Client: The target is an integron gene cassette protein from Paenibacillus: MEKIKAIKTELGEIHGRDAIFLDDIQFNYQKNEVKLIGEINGLLCTESDDDEFIGYELLFKKVYYFNMIELDVSLQMFDNPYNESSSFGEIFNTKILRDIKNARDLELKQYVIYTYDDVFVIACQEFELRLKK

The starting nanobody, numbered sequentially along its chain, is: EVQLVESGGGLVQAGGSLRLFCAASGFTISDYDVAWLRQAPGKRREWVALIFSLGGINYADSVKDRFTISRDNAKNTVSLQMNSLKPEDTAIYFCARFDGREKNLWGQGTQVTVSS

This is the structural model for those sequences.
């Protein structure tokens, strides 16, 4: 079952298509890391004082699955997530996680990030969010 | 010229109800995601409710089941029906329109005061 649970960051939960913007994606192959870089609209965060865009770096560590889907394509492929879920969430009990467990005996977490133009699905050990004010 | 104007605020006793309105001019409100936010003196701004251009709706946990956001496309407005009001709902309420990375559009707000 693909229920998405909102992640509570230091900005609280993040909601809406206009919440997370992507400026760059950086891969570190030797560390199996993926870093998303961009801006978050503070007004769409449940625990933010800012009415402006907040720079961020979102680092995913020990990545075993990375998928990027253009947003409009994703809406043809899946239900509209903005009606029922956060822009940054965790998905549980997925085929991806089961396949990784079967292949590598690893217990990972699967994240979904909805940005203005793209949707990311990432299975990894952990993430680290850093804000640049 | 694009603008949002909030109205409908006032003084109400705890347990009462109040309806806020967010009127858009210069643009079609249904083309955008619109949120209600609030800020009480000395406190952080709170996101309250969001209505997506596509019609979906999300609420903050603190107002869920008490507040209802809705949109009237004929009047080009978004409204917030607030029931079972509590003193902690006292705040200035703002509506905001989001358009990608364009500067957020929001009004000057409307005061809601809930007395014990």
């Amino acid at each position: 079952m693909e229920k998405i649970k909102a992640i509570k960051t230091e900005l609280g939960e993040i909601h809406g298509r206009d919440a997370i913007f992507l400026d760059d994606i950086q891969f570190n192959y030797q560390k199996n890391e993926v870093k998303l870089i961009g801006e978050i609209n503070g007004l769409l965060c449940t625990e933010s004082d800012d009415d402006e865009f907040i720079g961020y770096e979102l680092l995913f560590k020990k990545v075993y699955y990375f998928n990027m889907i253009e947003l409009d394509v994703s809406l043809q492929m899946f239900d509209n997530p903005y009606n029922e879920s956060s822009s940054f969430g965790e998905i549980f009990n997925t085929k991806i996680l089961r396949d990784i467990k079967n292949a590598r005996d690893l217990e990972l977490k699967q994240y979904v990030i909805y940005t203005y133009d793209d949707v990311f699905v990432i299975a990894c050990q952990e993430f680290e969010l850093r804000l640049k004010k | 010229e694009v603008q949002l104007v909030e109205s409908g605020g006032g003084l109400v006793q705890a347990g009462g109800s109040l309806r806020l309105f967010c009127a858009a001019s210069g643009f079609t409100i249904s083309d955008y995601d619109v949120a209600w936010l609030r800020q009480a003196p000395g406190k952080r701004r709170e996101w309250v409710a969001l209505i997506f251009s596509l019609g979906g709706i999300n609420y903050a946990d603190s107002v869920k089941d008490r507040f209802t956001i809705s949109r009237d496309n004929a009047k080009n407005t978004v409204s917030l029906q607030m029931n079972s009001l509590k003193p902690e709902d006292t705040a200035i309420y703002f509506c905001a329109r989001f358009d990608g990375r364009e500067k957020n559009l929001w009004g000057q707000g409307t005061q809601v005061t809930v007395s014990s």

Consultant: Every structure and binding effect discussed here is computed, not measured.

Client: What does methionine do in place of the binder's Phe98?

Consultant: This CDR3 phenylalanine rests against the target's Asp18, Asn41, Leu43 and Leu44. With methionine, predicted affinity falls, so the starting design remains the running best. The new side chain keeps three of those contacts but misses Asn41, and a flexible chain may hold the loop less firmly than a ring.

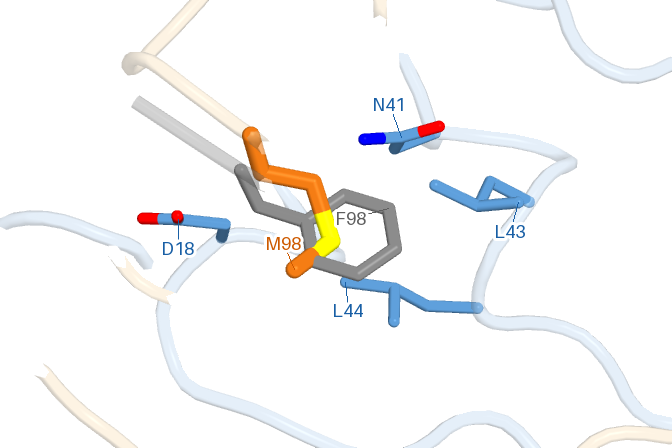
Methionine in place of Phe98 near the target's Asp18, Asn41, Leu43 and Leu44, with the old side chain gray, the new one orange and target residues blue. Throughout, dashed lines are the polar contacts of just the one model drawn; the description keeps to bonds found in a majority of the models.

Client: And proline in place of Phe98?

Consultant: Starting from the same phenylalanine contacts, this change is predicted to improve binding and is carried forward. Proline touches the same three target residues as methionine, so losing Asn41 cannot explain both results. Its ring restricts the backbone, which may settle CDR3 into a useful shape. The binder's Ala96 now reaches the target's Leu43, although its Gly100 loses a backbone hydrogen bond to Asp18.

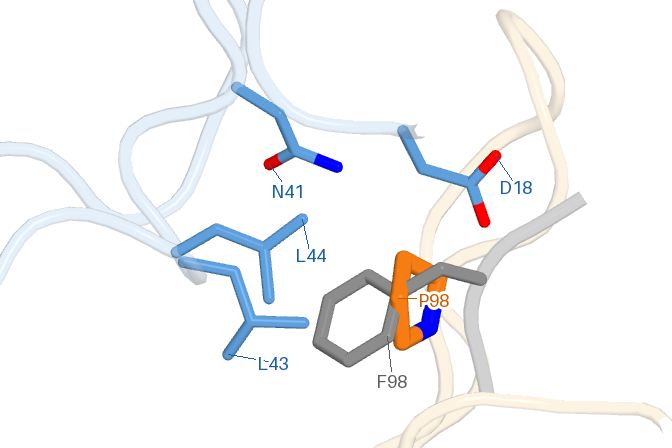
Proline in place of Phe98, with the target's Asp18, Asn41, Leu43 and Leu44.

Client: What about leucine in place of Arg101, also in CDR3?

Consultant: The arginine lies against the target's Phe21 and forms salt bridges with its Asp23 and Glu39. Leucine is predicted to destabilize the complex and is dropped. It touches the target's Phe21 and Phe53, but this nonpolar contact apparently cannot make up for the lost pairing with two acids.

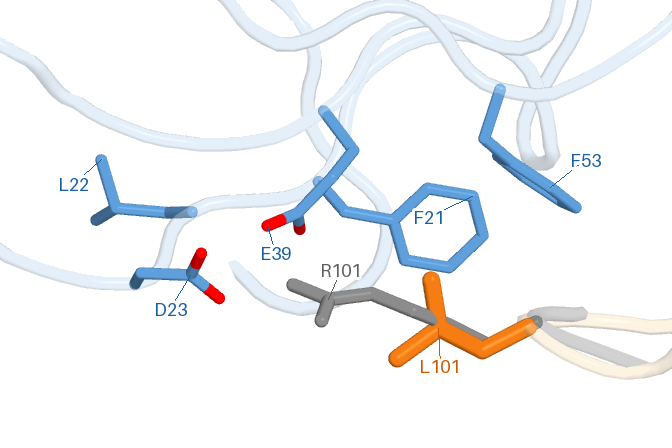
Leucine in place of Arg101, with the target's Phe21, Asp23, Glu39 and Phe53.

Client: How does leucine fare in place of the binder's Phe52?

Consultant: That CDR2 ring sits on the target's His15 and Gly16. Predicted affinity rises, and leucine joins the running best. It keeps His15 and trades Gly16 for Glu84. Meanwhile, the binder's Gly100 regains its hydrogen bond to Asp18, and its Asp33 no longer crowds that same acid. The smaller side chain may let the surfaces fit together more comfortably.

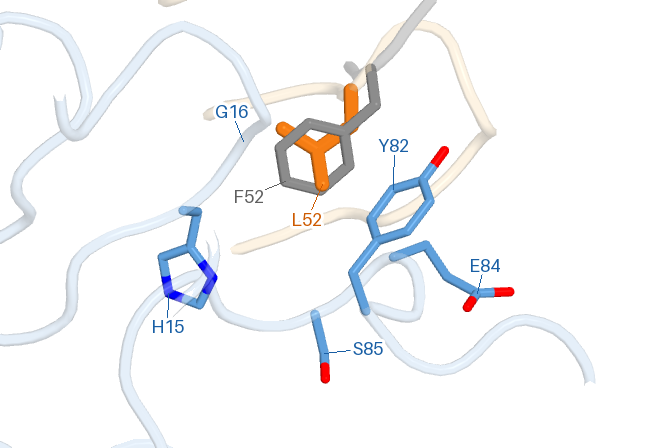
Leucine in place of Phe52, with the target's His15, Gly16 and Glu84.

Client: Suppose the binder has arginine in place of Asn104.

Consultant: This CDR3 asparagine hydrogen-bonds to the target's Asn41, Glu52 and the backbone of Asp51, while lying against Leu43 and Glu52. Predicted affinity falls sharply, so asparagine stays. Arginine makes a salt bridge with Glu52 but loses the bond to Asn41, and the binder's Arg44 loses its salt bridge with the target's Asp49. The site probably suits a compact amide better than a long side chain, even one of complementary charge.

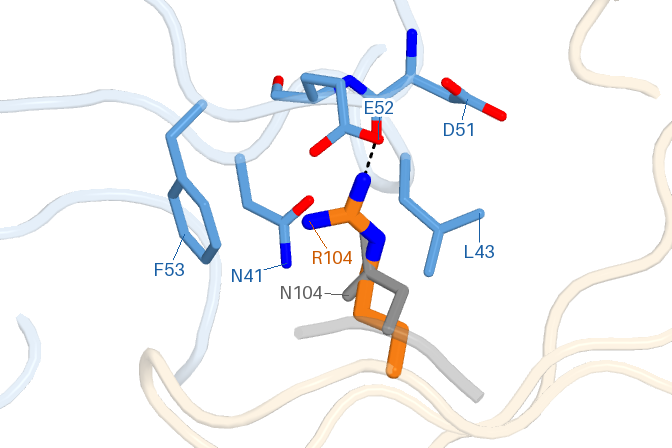
Arginine in place of Asn104, with the target's Asn41, Leu43, Asp51 and Glu52.

Client: What if a round combines arginine in place of Asp33, alanine in place of Leu52 and threonine in place of Arg97?

Consultant: Asp33, in CDR1, only grazes the target's Gly16, Arg17 and Leu44. Leu52 contacts its His15 and Glu84, and Arg97, in CDR3, brushes its Leu43. The combination is predicted to impair binding severely and is discarded. No reliable bound arrangement emerges, so there are no new contacts to interpret, and no single change can be blamed.

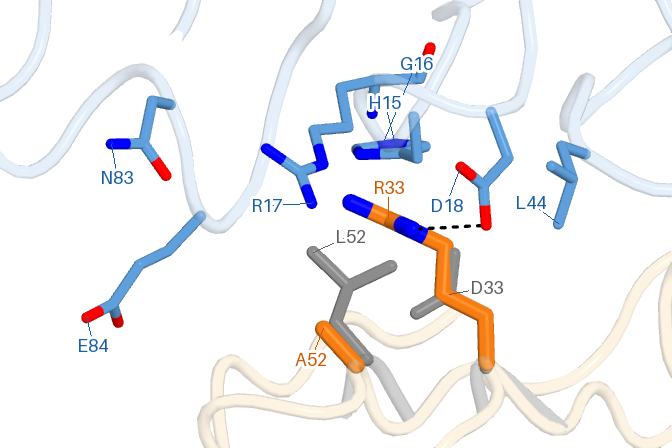
Arginine in place of Asp33 and alanine in place of Leu52, with the target's His15, Gly16, Arg17, Leu44 and Glu84.

Client: How about alanine in place of Asp33, proline in place of Ser53 and valine in place of Asn58?

Consultant: Asp33 has those same faint contacts. In CDR2, Ser53 has no consistent partner and Asn58 leans on the target's His15. Together the changes are predicted to stabilize the complex, and all three enter the running best. Alanine skims the target's Leu44, proline has no regular contact, and valine stays on His15. Removing a charge near the target's Asp18 or stiffening CDR2 could help, but the contacts show no clear gain and the credit cannot be divided.

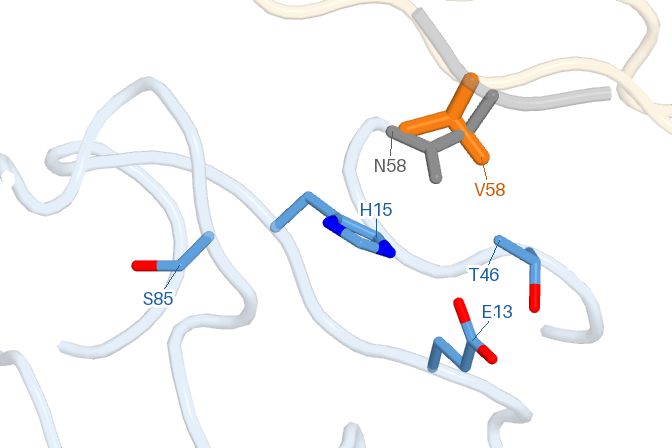
Valine in place of Asn58, with the target's Glu13, His15, Thr46 and Ser85.

Client: What happens with tyrosine in place of Asn104?

Consultant: The asparagine still bonds to the target's Asn41, Asp51 and Glu52, now through its own backbone as well. Tyrosine is predicted to destabilize the complex greatly and is not kept. The binder has no dependable placement on the target. As with arginine, a large side chain seems unable to reproduce this short-range hydrogen bonding.

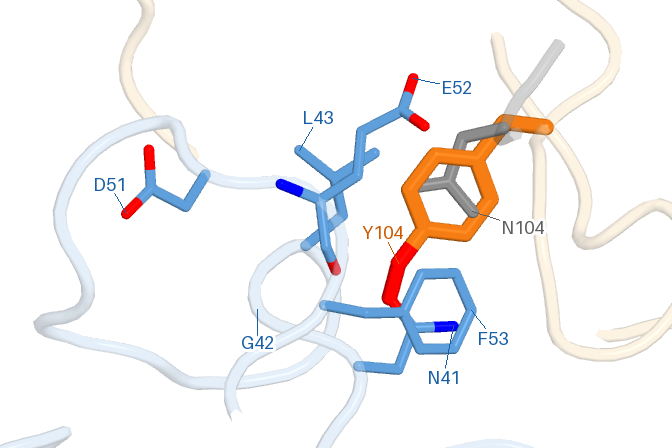
Tyrosine in place of Asn104, with the target's Asn41, Leu43, Asp51 and Glu52.

Client: And lysine in place of the binder's Leu50?

Consultant: This CDR2 leucine meets the target's Leu44. The change is predicted to impair binding heavily, so leucine remains. Lysine still reaches Leu44, but probably pays a price for bringing a charge into a nonpolar contact. The binder's Asn104 also loses its hold on the target's Glu52, suggesting that the disturbance spreads.

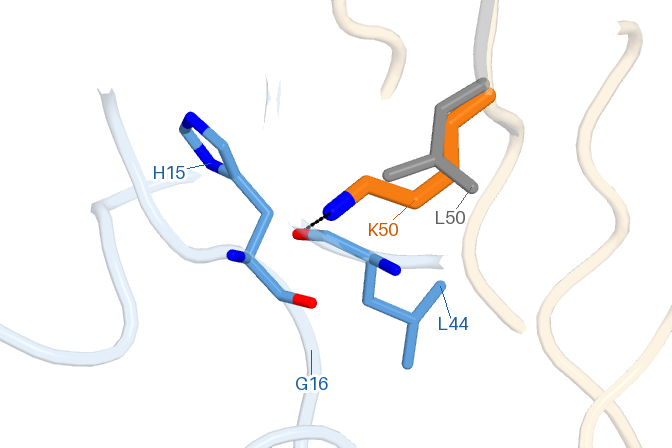
Lysine in place of Leu50, with the target's His15, Gly16 and Leu44.

Client: What does serine do in place of Arg101?

Consultant: Arginine still pairs with the target's Asp23 and Glu39 beside Phe21. Predicted affinity falls, and the running best stands. Serine keeps the Phe21 contact but neither salt bridge. Since both a nonpolar and a small polar replacement fare worse, the long, positively charged side chain is probably what counts.

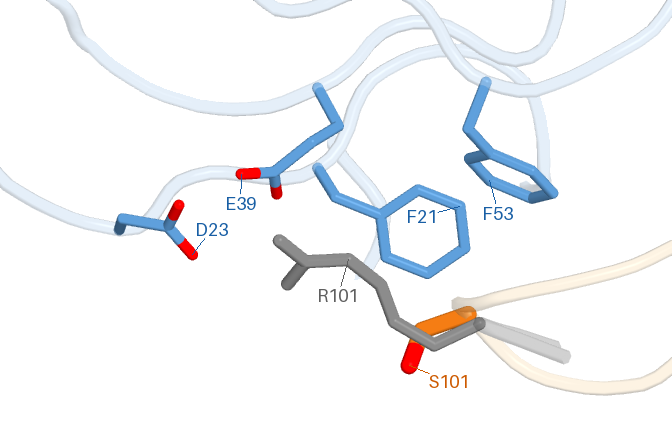
Serine in place of Arg101, with the target's Phe21, Asp23, Glu39 and Phe53.

Client: What about arginine in place of its neighbor, Gly100?

Consultant: The glycine makes only glancing contact with the target's Phe21 and Phe53. Predicted affinity stays about level, so glycine is retained. Arginine touches the target's Tyr116 and bonds to Asp18 through its backbone, while the binder's Asn104 loses a backbone bond to Glu52. The added charge finds no salt bridge, and the gains and losses may cancel.

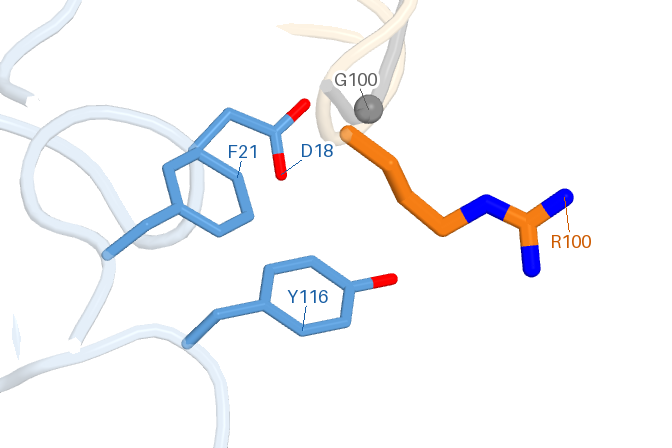
Arginine in place of Gly100, with the target's Asp18, Phe21 and Tyr116.

Client: How does histidine fare in place of the binder's Val58?

Consultant: Valine sits against the target's His15. Histidine is predicted to leave binding essentially unchanged and is not adopted. It keeps His15, reaches Ser85 and hydrogen-bonds to the backbone of Glu84. That bond may merely replace one with water, bringing little net benefit.

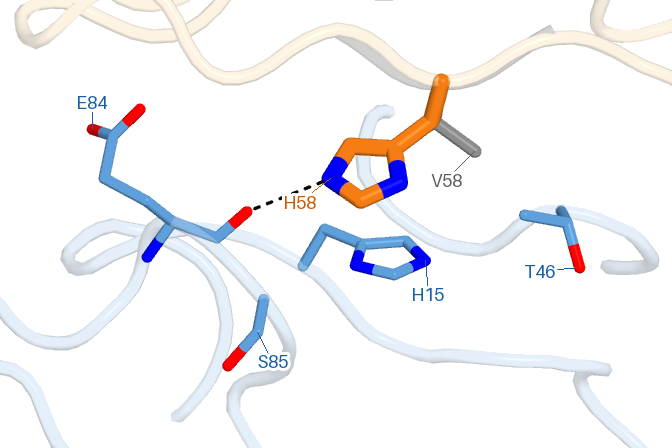
Histidine in place of Val58, with the target's His15, Glu84 and Ser85.

Client: And isoleucine in place of Leu54, in CDR2?

Consultant: Leucine lies on the target's Asn83 and Glu84. The predicted stability of the complex hardly moves, and leucine stays. Isoleucine gives up both contacts and just brushes Tyr82, while the binder's Leu52 picks up the target's Gly16. This suggests that the exact packing at position 54 matters little.

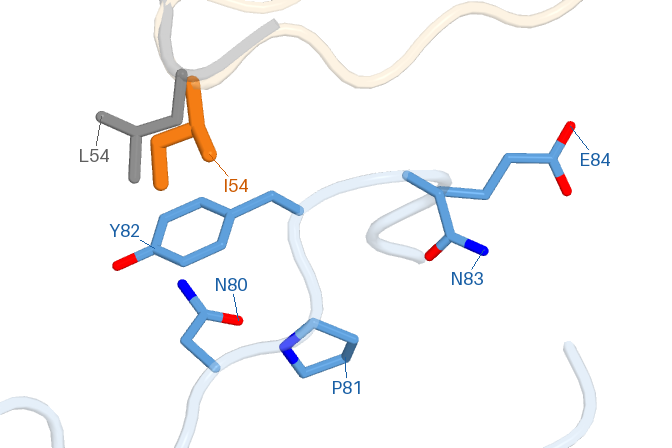
Isoleucine in place of Leu54, with the target's Tyr82, Asn83 and Glu84.

Client: What comes of lysine in place of Leu52, phenylalanine in place of Leu54 and asparagine in place of Pro98?

Consultant: Leu52 contacts the target's His15, Leu54 its Asn83 and Glu84, and Pro98 its Asp18. Predicted affinity falls steeply, and the set is rejected. Yet lysine hydrogen-bonds to His15 and the backbones of Asn83 and Ser85, phenylalanine touches Asn83, and asparagine bonds to Asp18. These contacts do not explain the loss. Stripping water from polar groups or giving up proline's rigidity might, but this round cannot separate the causes.

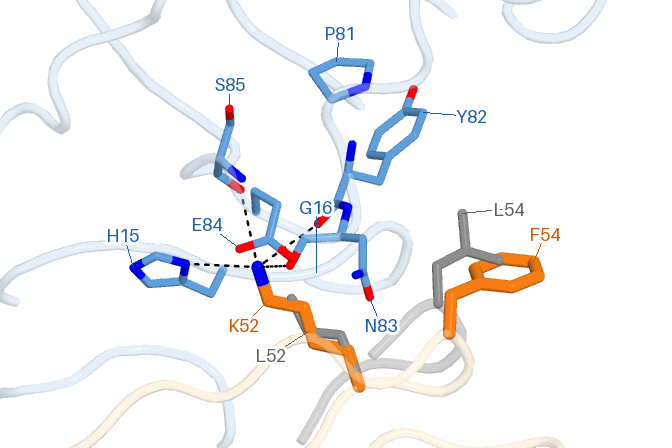
Lysine in place of Leu52 and phenylalanine in place of Leu54, with the target's His15, Asn83, Glu84 and Ser85.

Client: What about serine in place of the binder's Ala33?

Consultant: Alanine scarcely reaches the target's Leu44. Serine is predicted to have no appreciable effect on binding, so alanine remains. It grazes Asp18 and Leu44 without forming a hydrogen bond, and either small, neutral residue seems acceptable.

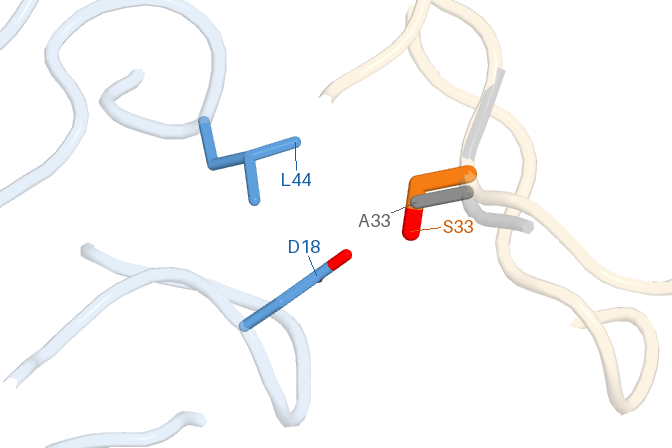
Serine in place of Ala33, with the target's Asp18 and Leu44.

Client: Which design is best overall?

Consultant: The one carrying Ala33, Leu52, Pro53, Val58 and Pro98. Its predicted binding is far better than the starting design's, and its interface is modelled with confidence. Its sequence is: EVQLVESGGGLVQAGGSLRLFCAASGFTISDYAVAWLRQAPGKRREWVALILPLGGIVYADSVKDRFTISRDNAKNTVSLQMNSLKPEDTAIYFCARPDGREKNLWGQGTQVTVSS

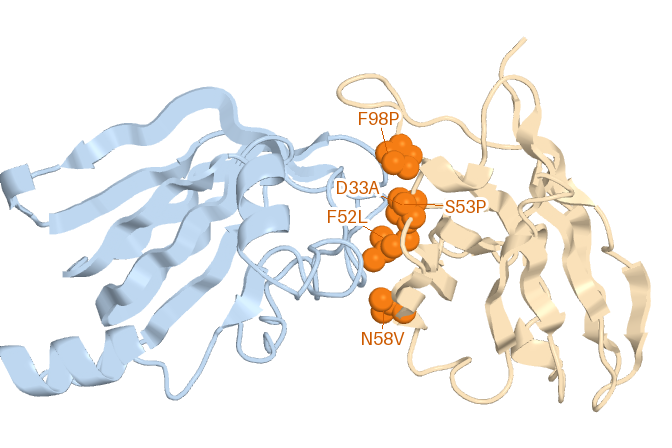
The final complex, with the target pale blue, the binder pale orange and side chains that differ from the start as orange spheres.

Client: So what does this target want from a binder?

Consultant: The predictions favor two polar anchors in CDR3: arginine at 101 for the target's Asp23 and Glu39, and a compact asparagine at 104 for its Asn41, Asp51 and Glu52. They also favor nonpolar cover for the target's Leu43 and Leu44, supplied by the binder's Ala35, Leu37, Leu50, Ala96 and Trp106, of which only Leu50 is probed here. Proline suits position 98 beside the target's Asp18, and leucine suits 52 against its His15. Positions 33, 54, 58 and 100 tolerate the single alternatives tried against the running best.

They argue against removing the charge at 101, enlarging 104 or putting lysine at 50. An extra hydrogen bond or salt bridge is not, by itself, a sign of higher predicted affinity.